# Editing a minibinder against an LEA-2 domain protein

The target is a late embryogenesis abundant protein LEA-2 subgroup domain-containing protein from Rhodanobacteraceae.

Target sequence: MSIRNSIVAFAAMLALAGCGSGPVKRINPPTASIQQLVVEDDGTWRVTMRIQNFSTVPMVFGRLDATVSIDGTEVGKLAMPLGIDIVGNSAEVAETTLRVSAKLPAAGFAYQLTGDIDVSDPKKTYPFDRASRLSPVPGLKNTWR

Starting binder sequence: MEELRKFLKEYGLTDEVLREAVRYYISKYRKEKKPKLSEEEIRELTKPQLIRLVKNQIWYYAPGEEIFSDEEIEEFVDEILDKVFEEVKKEQ

The predicted pose of the binder on its target:
């Protein structure tokens, strides 16, 4: 299902880009995901976010705002100033902390991020919705990836 | 070094992507409103950015595995930087 949808979208973008004679520049919506989550001894979540630039051009990222849900329950909000450049076809990480009263399952869990990624150059705000899972990291206390 | 290149290529951080990244940083640092930077100063500012790109990719796809030393990563990045800075010099 999603593979077929991706192929159709990719073909459409290639057709549009093929109208010109110069180098192909493609602007694609960026996304974000949790690279790592660490719960500190005082209960603070240290969240490392991965921001991906799927475009062929560099992007300057201004901020990320998202509602965080764990196993379907909203637990907090991320509001991250970024101020970082991410070159085409690459990704960067940025860290933030979150004070959350909810407890995480010791085993793996699902999460969802729903919000916006603000790109200051080329200027545009992109809605994004990311769902994935985190699993405990063997050998690391209170750490999921 | 060929193992690192293969790893990075598998996960999208090809030599071409890295060379374009270097060109982006050269252009960026040349346009900043600071005292005019020498080629060596621009290289010194660019190198940590490339190392960070490579290390982040390794961390994402091979977390907790120390399969590439800092020295291997630095040598690889220096190779990319040398090539791009030589190309840019010829274009001037």
């Amino acid at each position: 299902m999603s593979i077929r949808n991706s192929i159709v979208a990719f073909a459409a973008m290639l057709a549009l880009a093929g109208c010109g004679s110069g180098p192909v520049k493609r602007i694609n919506p960026p996304t974000a995901s949790i690279q790592q989550l660490v719960v500190e001894d005082d209960g603070t979540w240290r969240v490392t976010m991965r921001i991906q630039n799927f475009s062929t051009v560099p992007m300057v990222f201004g901020r990320l705002d998202a509602t965080v849900s764990i196993d379907g329950t909203e637990v907090g909000k991320l509001a991250m100033p970024l101020g970082i450049d991410i070159v085409g076809n690459s990704a960067e990480v940025a860290e933030t902390t979150l004070r959350v009263s909810a407890k995480l399952p010791a085993a793996g869990f699902a999460y969802q991020l729903t919000g916006d990624i603000d790109v200051s150059d080329p200027k545009k705000t992109y809605p994004f919705d990311r769902a994935s899972r985190l699993s405990p990291v063997p050998g690391l206390k209170n750490t999921w990836r | 070094m060929e193992e690192l290149r293969k790893f990075l290529k598998e996960y999208g951080l090809t030599d071409e992507v890295l060379r374009e990244a270097v060109r982006y940083y050269i252009s960026k640092y040349r346009k900043e409103k600071k005292p005019k930077l020498s080629e060596e100063e621009i290289r010194e500012l660019t190198k940590p950015q490339l190392i960070r790109l490579v290390k982040n990719q390794i961390w994402y796809y091979a977390p907790g595995e120390e399969i590439f030393s800092d020295e291997e990563i630095e040598e690889f990045v220096d190779e990319i930087l040398d090539k791009v800075f030589e190309e840019v010099k010829k274009e001037q």

All structures here are computed, and every outcome comes from scoring a predicted interface rather than from measurement.

## A21->F/Y25->L

Binder residues A21 and Y25, both in helix 2, rest against target V87. With these edits, the modelled interface deteriorates sharply, and the binder finds no reliable placement. Phenylalanine may crowd a space that suits alanine, while leucine may not replace the tyrosine ring's broad surface. The starting design remains the incumbent, the best so far.

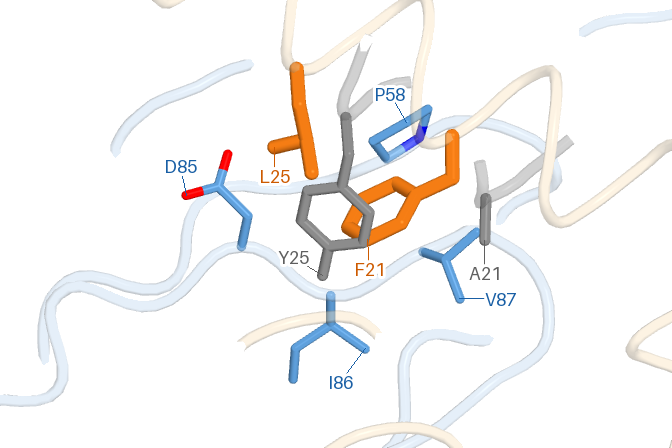
A21->F/Y25->L near target P58, D85, I86 and V87, with old side chains gray, new ones orange and target residues blue. In every panel, a dashed line is a polar contact in that particular model; the text follows the consensus of the predictions, so the two can differ.

## Q57->E/G64->N

In binder helix 3, Q57 hydrogen-bonds to target R50, while G64, in the following loop, grazes target R145. The predicted effect is strongly positive, and this variant becomes the incumbent.

E57 forms a salt bridge with R50, plausibly because a carboxylate complements arginine better than a neutral amide does. N64 only brushes target V137, P138 and R145, but the backbone of binder P63 gains a hydrogen bond to R145. Both edits carry forward, and either could contribute.

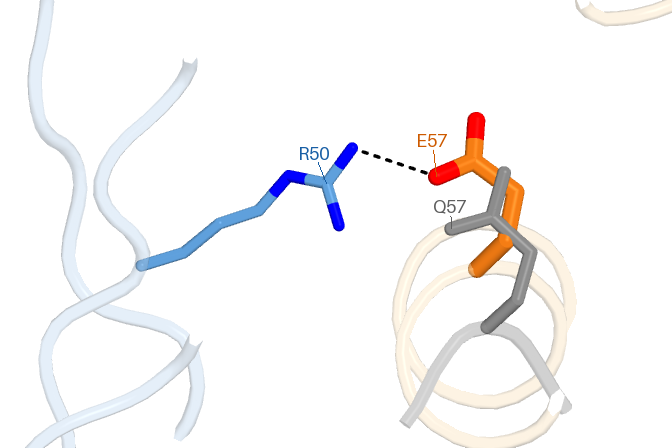
Q57->E beside target R50.

## E57->Q/K90->R

This variant restores glutamine where E57 pairs with target R50, and replaces binder K90, a helix 4 residue without lasting target contact. It is inferior by the score.

Q57 returns to a hydrogen bond, and R90 makes no stable contact either. The lost charge pair is the likelier cause, although the edits are not tested separately.

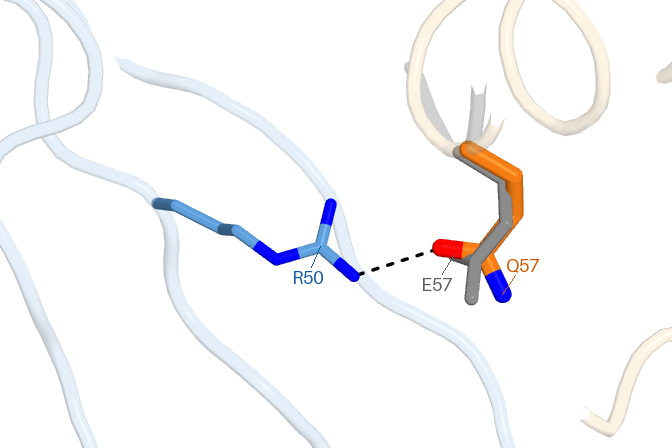
E57->Q beside target R50.

## Y25->D/N56->Q

Binder Y25 covers target V87, and N56 hydrogen-bonds to target E92 while touching V93. The variant is far inferior by the score, with no dependable binding arrangement.

Aspartate would put a charge against a hydrophobic valine, near the already acidic target D85. Glutamine's extra methylene could also push the amide past its partner.

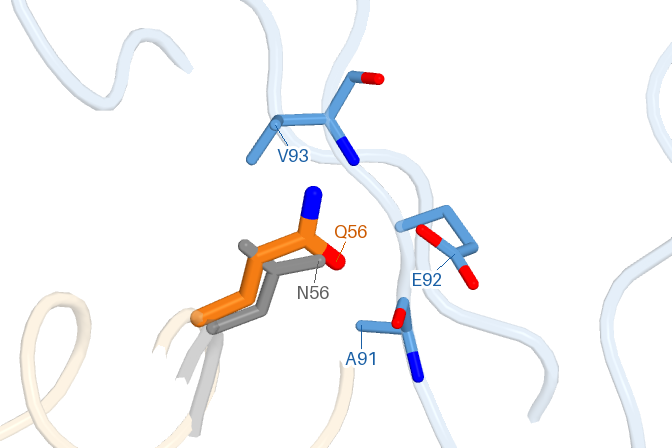
N56->Q, laid onto the incumbent's pose, near target A91, E92 and V93.

## L53->M/W59->Y

In the incumbent, L53 lies against target S90. Binder W59 rests on target Q35, Q36 and T48, with a backbone hydrogen bond to Q35. Here the modelled interface deteriorates greatly.

M53 touches target V87 instead. Y59 contacts Q35 and R145 and hydrogen-bonds to Q36 and R145, but loses T48 and the backbone bond. New polar contacts may be poor compensation for the fit of the larger indole ring.

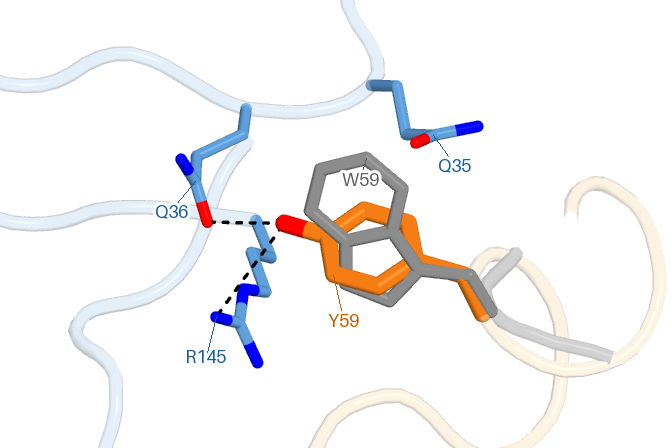
W59->Y near target Q35, Q36 and R145, with the old binder laid onto the new pose.

## E57->Q/P63->I

Binder E57 supplies the salt bridge to target R50, and P63 lies against target R145, hydrogen-bonding through its backbone. The predicted effect of replacing both is strongly negative.

Q57 scarcely reaches R50, and I63 has no persistent target contact. This loss exceeds that of the earlier E57->Q variant, suggesting that proline's rigidity helps present the loop to R145.

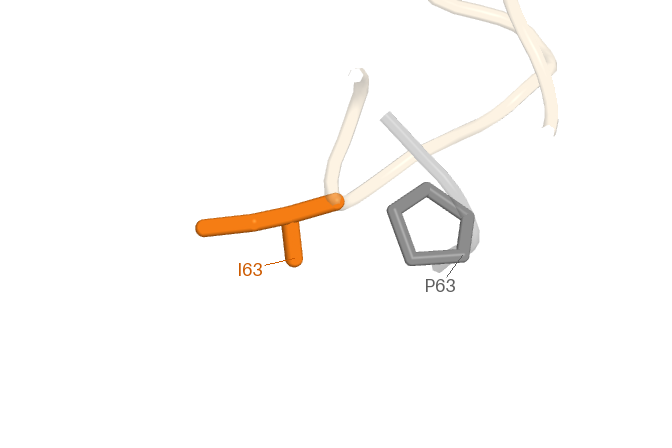
P63->I, with the old binder laid onto the new pose and no target residue close enough to draw.

## A21->S/R52->W

Binder A21 touches target V87, while R52 lies along target E92 and forms a salt bridge with it. The modelled interface deteriorates severely, leaving the binder's position uncertain.

Tryptophan cannot supply arginine's positive charge and is harder to accommodate. Serine also adds polarity beside a nonpolar side chain.

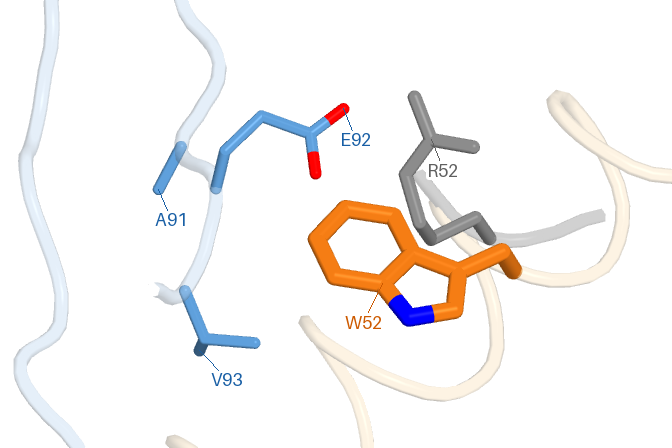
R52->W, laid onto the incumbent's pose, near target A91, E92 and V93.

## Y24->N/Y25->F

Binder Y24 spans target P58, D85 and V87 and hydrogen-bonds to D85, while its neighbour Y25 meets V87. By the score, this variant is far inferior, and no credible pose emerges.

Phenylalanine preserves a ring at 25, whereas asparagine removes one at 24. That more drastic edit is the likelier culprit.

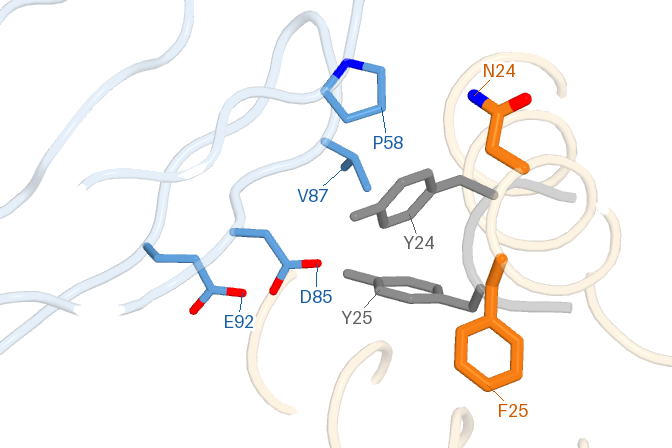
Y24->N/Y25->F, laid onto the incumbent's pose, near target P58, D85, V87 and E92.

## V17->S/Y60->N

Binder V17, in helix 2, touches target N89. Y60, in helix 3, leans on target R50 and hydrogen-bonds to R130. The predicted effect is large and negative.

S17 loses steady contact, and N60 touches and hydrogen-bonds to R50 but no longer reaches R130. Nearby binder contacts rearrange: W59 leaves target T48, trades its backbone bond to Q35 for another hydrogen bond, and meets R145, where N64 gains a bond and P63 loses its packing. Both shorter side chains may leave the interface less well supported.

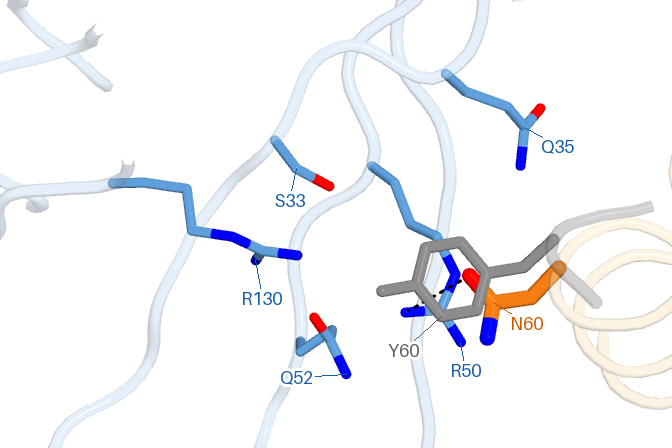
Y60->N among target S33, Q35, R50, Q52 and R130.

## Y24->A/E57->I

These edits replace the binder ring covering target P58, D85 and V87 and the carboxylate paired with target R50. A steep deterioration of the modelled interface follows, with no trustworthy placement.

Alanine cannot fill the ring's space, and isoleucine offers arginine no polar partner. Separate anchors are probably lost together.

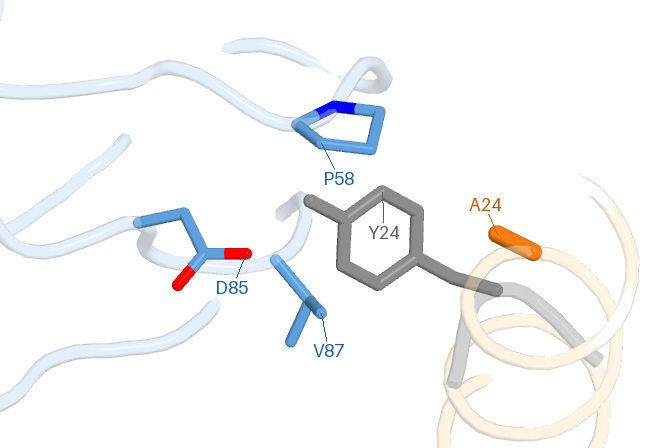
Y24->A, laid onto the incumbent's pose, near target P58, D85 and V87.

## R52->D/N56->Y

Binder R52 and N56 both engage target E92, through a salt bridge and a hydrogen bond respectively. The variant proves far inferior by the score, and the prediction settles on no convincing complex.

Aspartate would turn attraction to E92 into repulsion, and tyrosine may be too bulky to fit against the target strand.

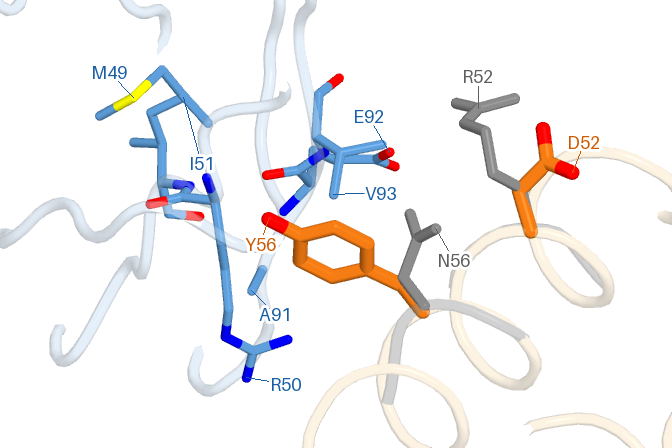
R52->D/N56->Y, laid onto the incumbent's pose, near target M49, R50, I51, A91, E92 and V93.

## V17->Q/Y24->F

Binder V17 contacts target N89, and Y24 offers its hydroxyl to target D85. The modelled interface deteriorates markedly.

Q17 still touches N89, and F24 keeps the ring contacts with target P58, D85 and V87, losing only the hydrogen bond. Such modest contact changes do not readily explain so large a decline.

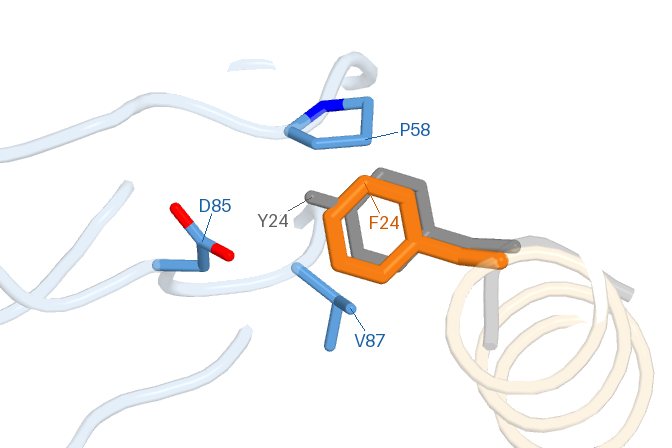
Y24->F against target P58, D85 and V87.

## A21->M/L53->Y

Both edits enlarge binder side chains: A21 against target V87, and L53 against target S90. Their predicted effect is strongly negative.

M21 retains V87, and Y53 reaches target S90 and A91. However, binder Y25 leaves V87 and hydrogen-bonds to the backbone of target D85, while N56 loses its bond to target E92. W59 gains contact with target R145. The added bulk appears to displace useful neighbouring contacts.

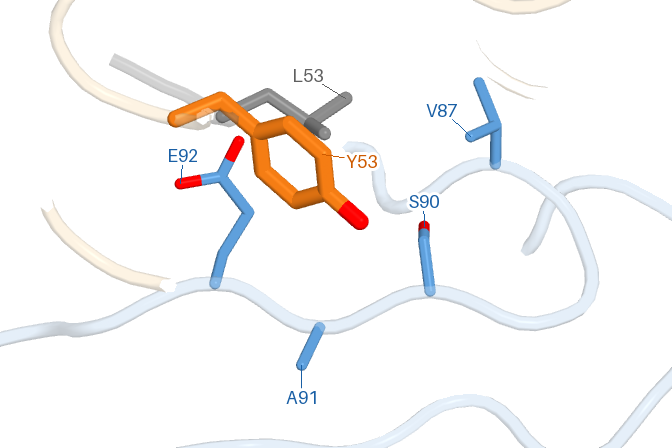
L53->Y near target V87, S90, A91 and E92.

## Y24->F/N56->I

This variant removes the polar groups through which binder Y24 and N56 hydrogen-bond to target D85 and E92. The modelled interface is essentially unchanged in quality, and the incumbent stays.

F24 preserves the ring contacts, while I56 fits against target A91, E92 and V93. Either both edits are nearly neutral, which would implicate V17->Q in the earlier decline, or better packing at 56 offsets the lost hydroxyl at 24.

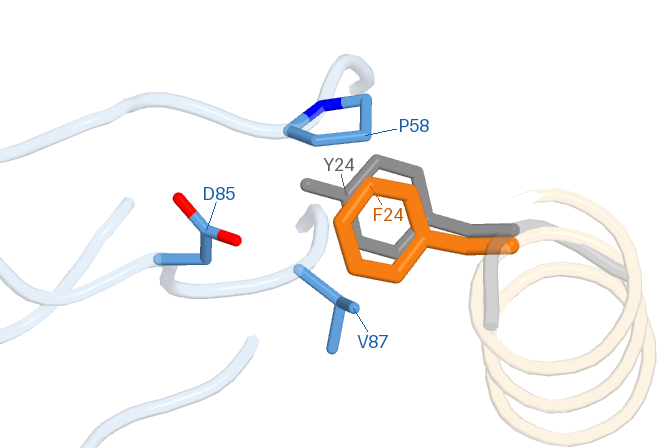
Y24->F beside target P58, D85 and V87.

## L53->Q/W59->Y

Binder L53 meets target S90, and W59 covers target Q35, Q36 and T48. The result is far inferior by the score and lacks a well-defined pose.

Both variants containing W59->Y fare badly, which casts suspicion on the smaller ring. A polar glutamine at 53 may further disturb packing.

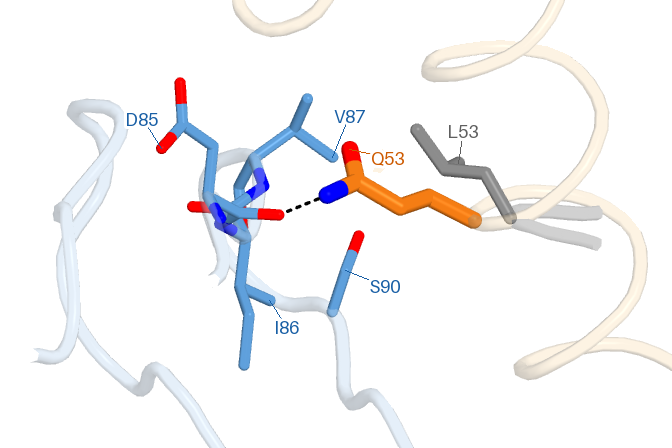
L53->Q near target D85, I86, V87 and S90.

## Y24->G/K28->M

Binder Y24 hydrogen-bonds to target D85, and K28, one helical turn away, forms a salt bridge with it. The predicted effect is severely negative, and the binder cannot be placed with confidence.

D85 loses both polar partners. Glycine also removes the ring and tends to destabilize helices, which may compound the loss.

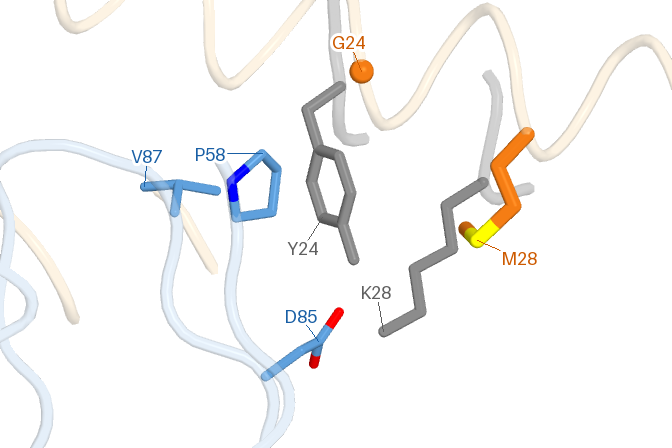
Y24->G/K28->M, laid onto the incumbent's pose, near target P58, D85 and V87.

## A21->S/Y60->F

Binder A21 sits against target V87, while Y60 contacts target R50 and hydrogen-bonds to R130. The modelled interface deteriorates.

S21 keeps its contact, suggesting that R52->W was the main problem in the earlier serine variant. F60 touches target Q35, R50, A91 and V93 but cannot hydrogen-bond to R130. Binder Y61 and N64 gain bonds to target R50 and R145 respectively, yet the E57 salt bridge disappears, along with N56's contact with V93 and P63's packing against R145. The hydroxyl may help orient this whole network.

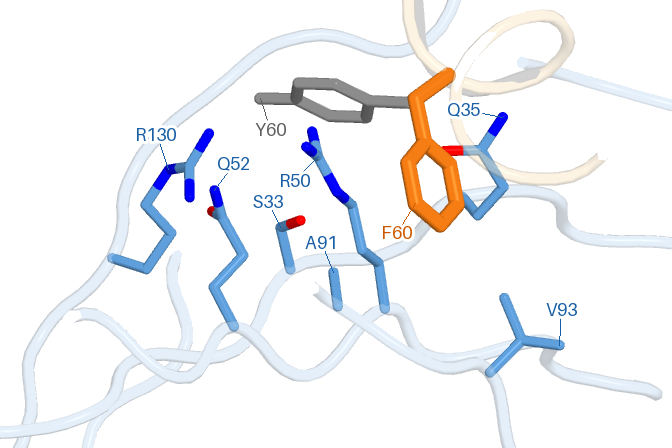
Y60->F among target S33, Q35, R50, Q52, A91, V93 and R130.

## L53->I/N56->I

Binder L53 rests against target S90, and N56 touches target V93 while hydrogen-bonding to E92. This variant is superior by the score and becomes the incumbent.

I53 only grazes target V87 and S90, whereas I56 lies across target A91, E92 and V93. Hydrophobic packing along this strand plausibly compensates for the lost hydrogen bond. Neither edit is tested alone, so the gain belongs to the pair.

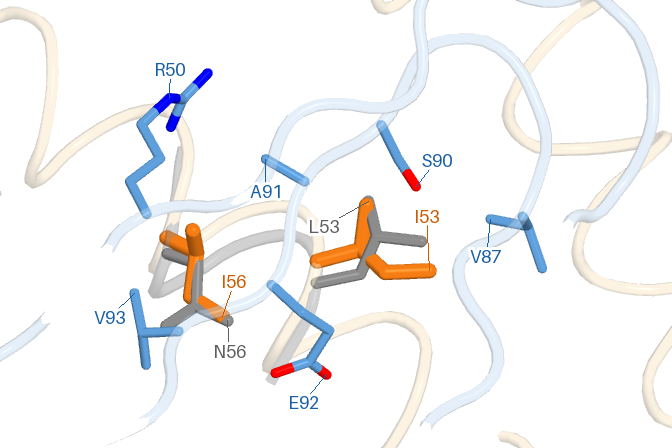
L53->I/N56->I near target R50, V87, S90, A91, E92 and V93.

## The resulting design

The best design overall carries L53->I/N56->I/Q57->E/G64->N. It is far superior to the start by the score, and its interface is predicted with confidence.

Final binder sequence: MEELRKFLKEYGLTDEVLREAVRYYISKYRKEKKPKLSEEEIRELTKPQLIRIVKIEIWYYAPNEEIFSDEEIEEFVDEILDKVFEEVKKEQ

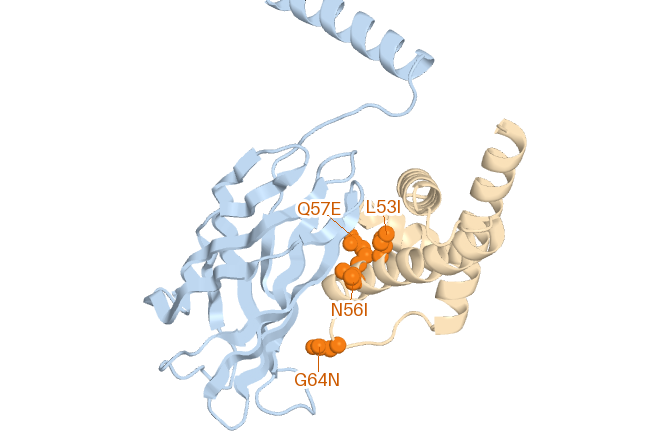
The whole final complex, with the target pale blue, the binder pale orange and side chains that differ from the start as orange spheres.

## What the predictions favor

Because the edits come in pairs, these preferences are inferences. On binder helix 2, the predictions favor an aromatic ring at 24 over target P58, D85 and V87, with its hydroxyl possibly dispensable. They also favor keeping small A21 and aromatic Y25 against target V87, and V17 against target N89.

On helix 3, they favor isoleucines at 53 and 56 along target residues 90 to 93, tryptophan at 59 over target Q35, Q36 and T48, and tyrosine at 60 reaching target R130. Proline at 63 suits the loop beside target R145.

Complementary charges complete the modelled interface: binder K28 with target D85, binder R52 with target E92, and binder E57 with target R50. The predictions argue against neutralizing or reversing these charges, shrinking the aromatic side chains, or adding bulk at binder positions 21 and 53.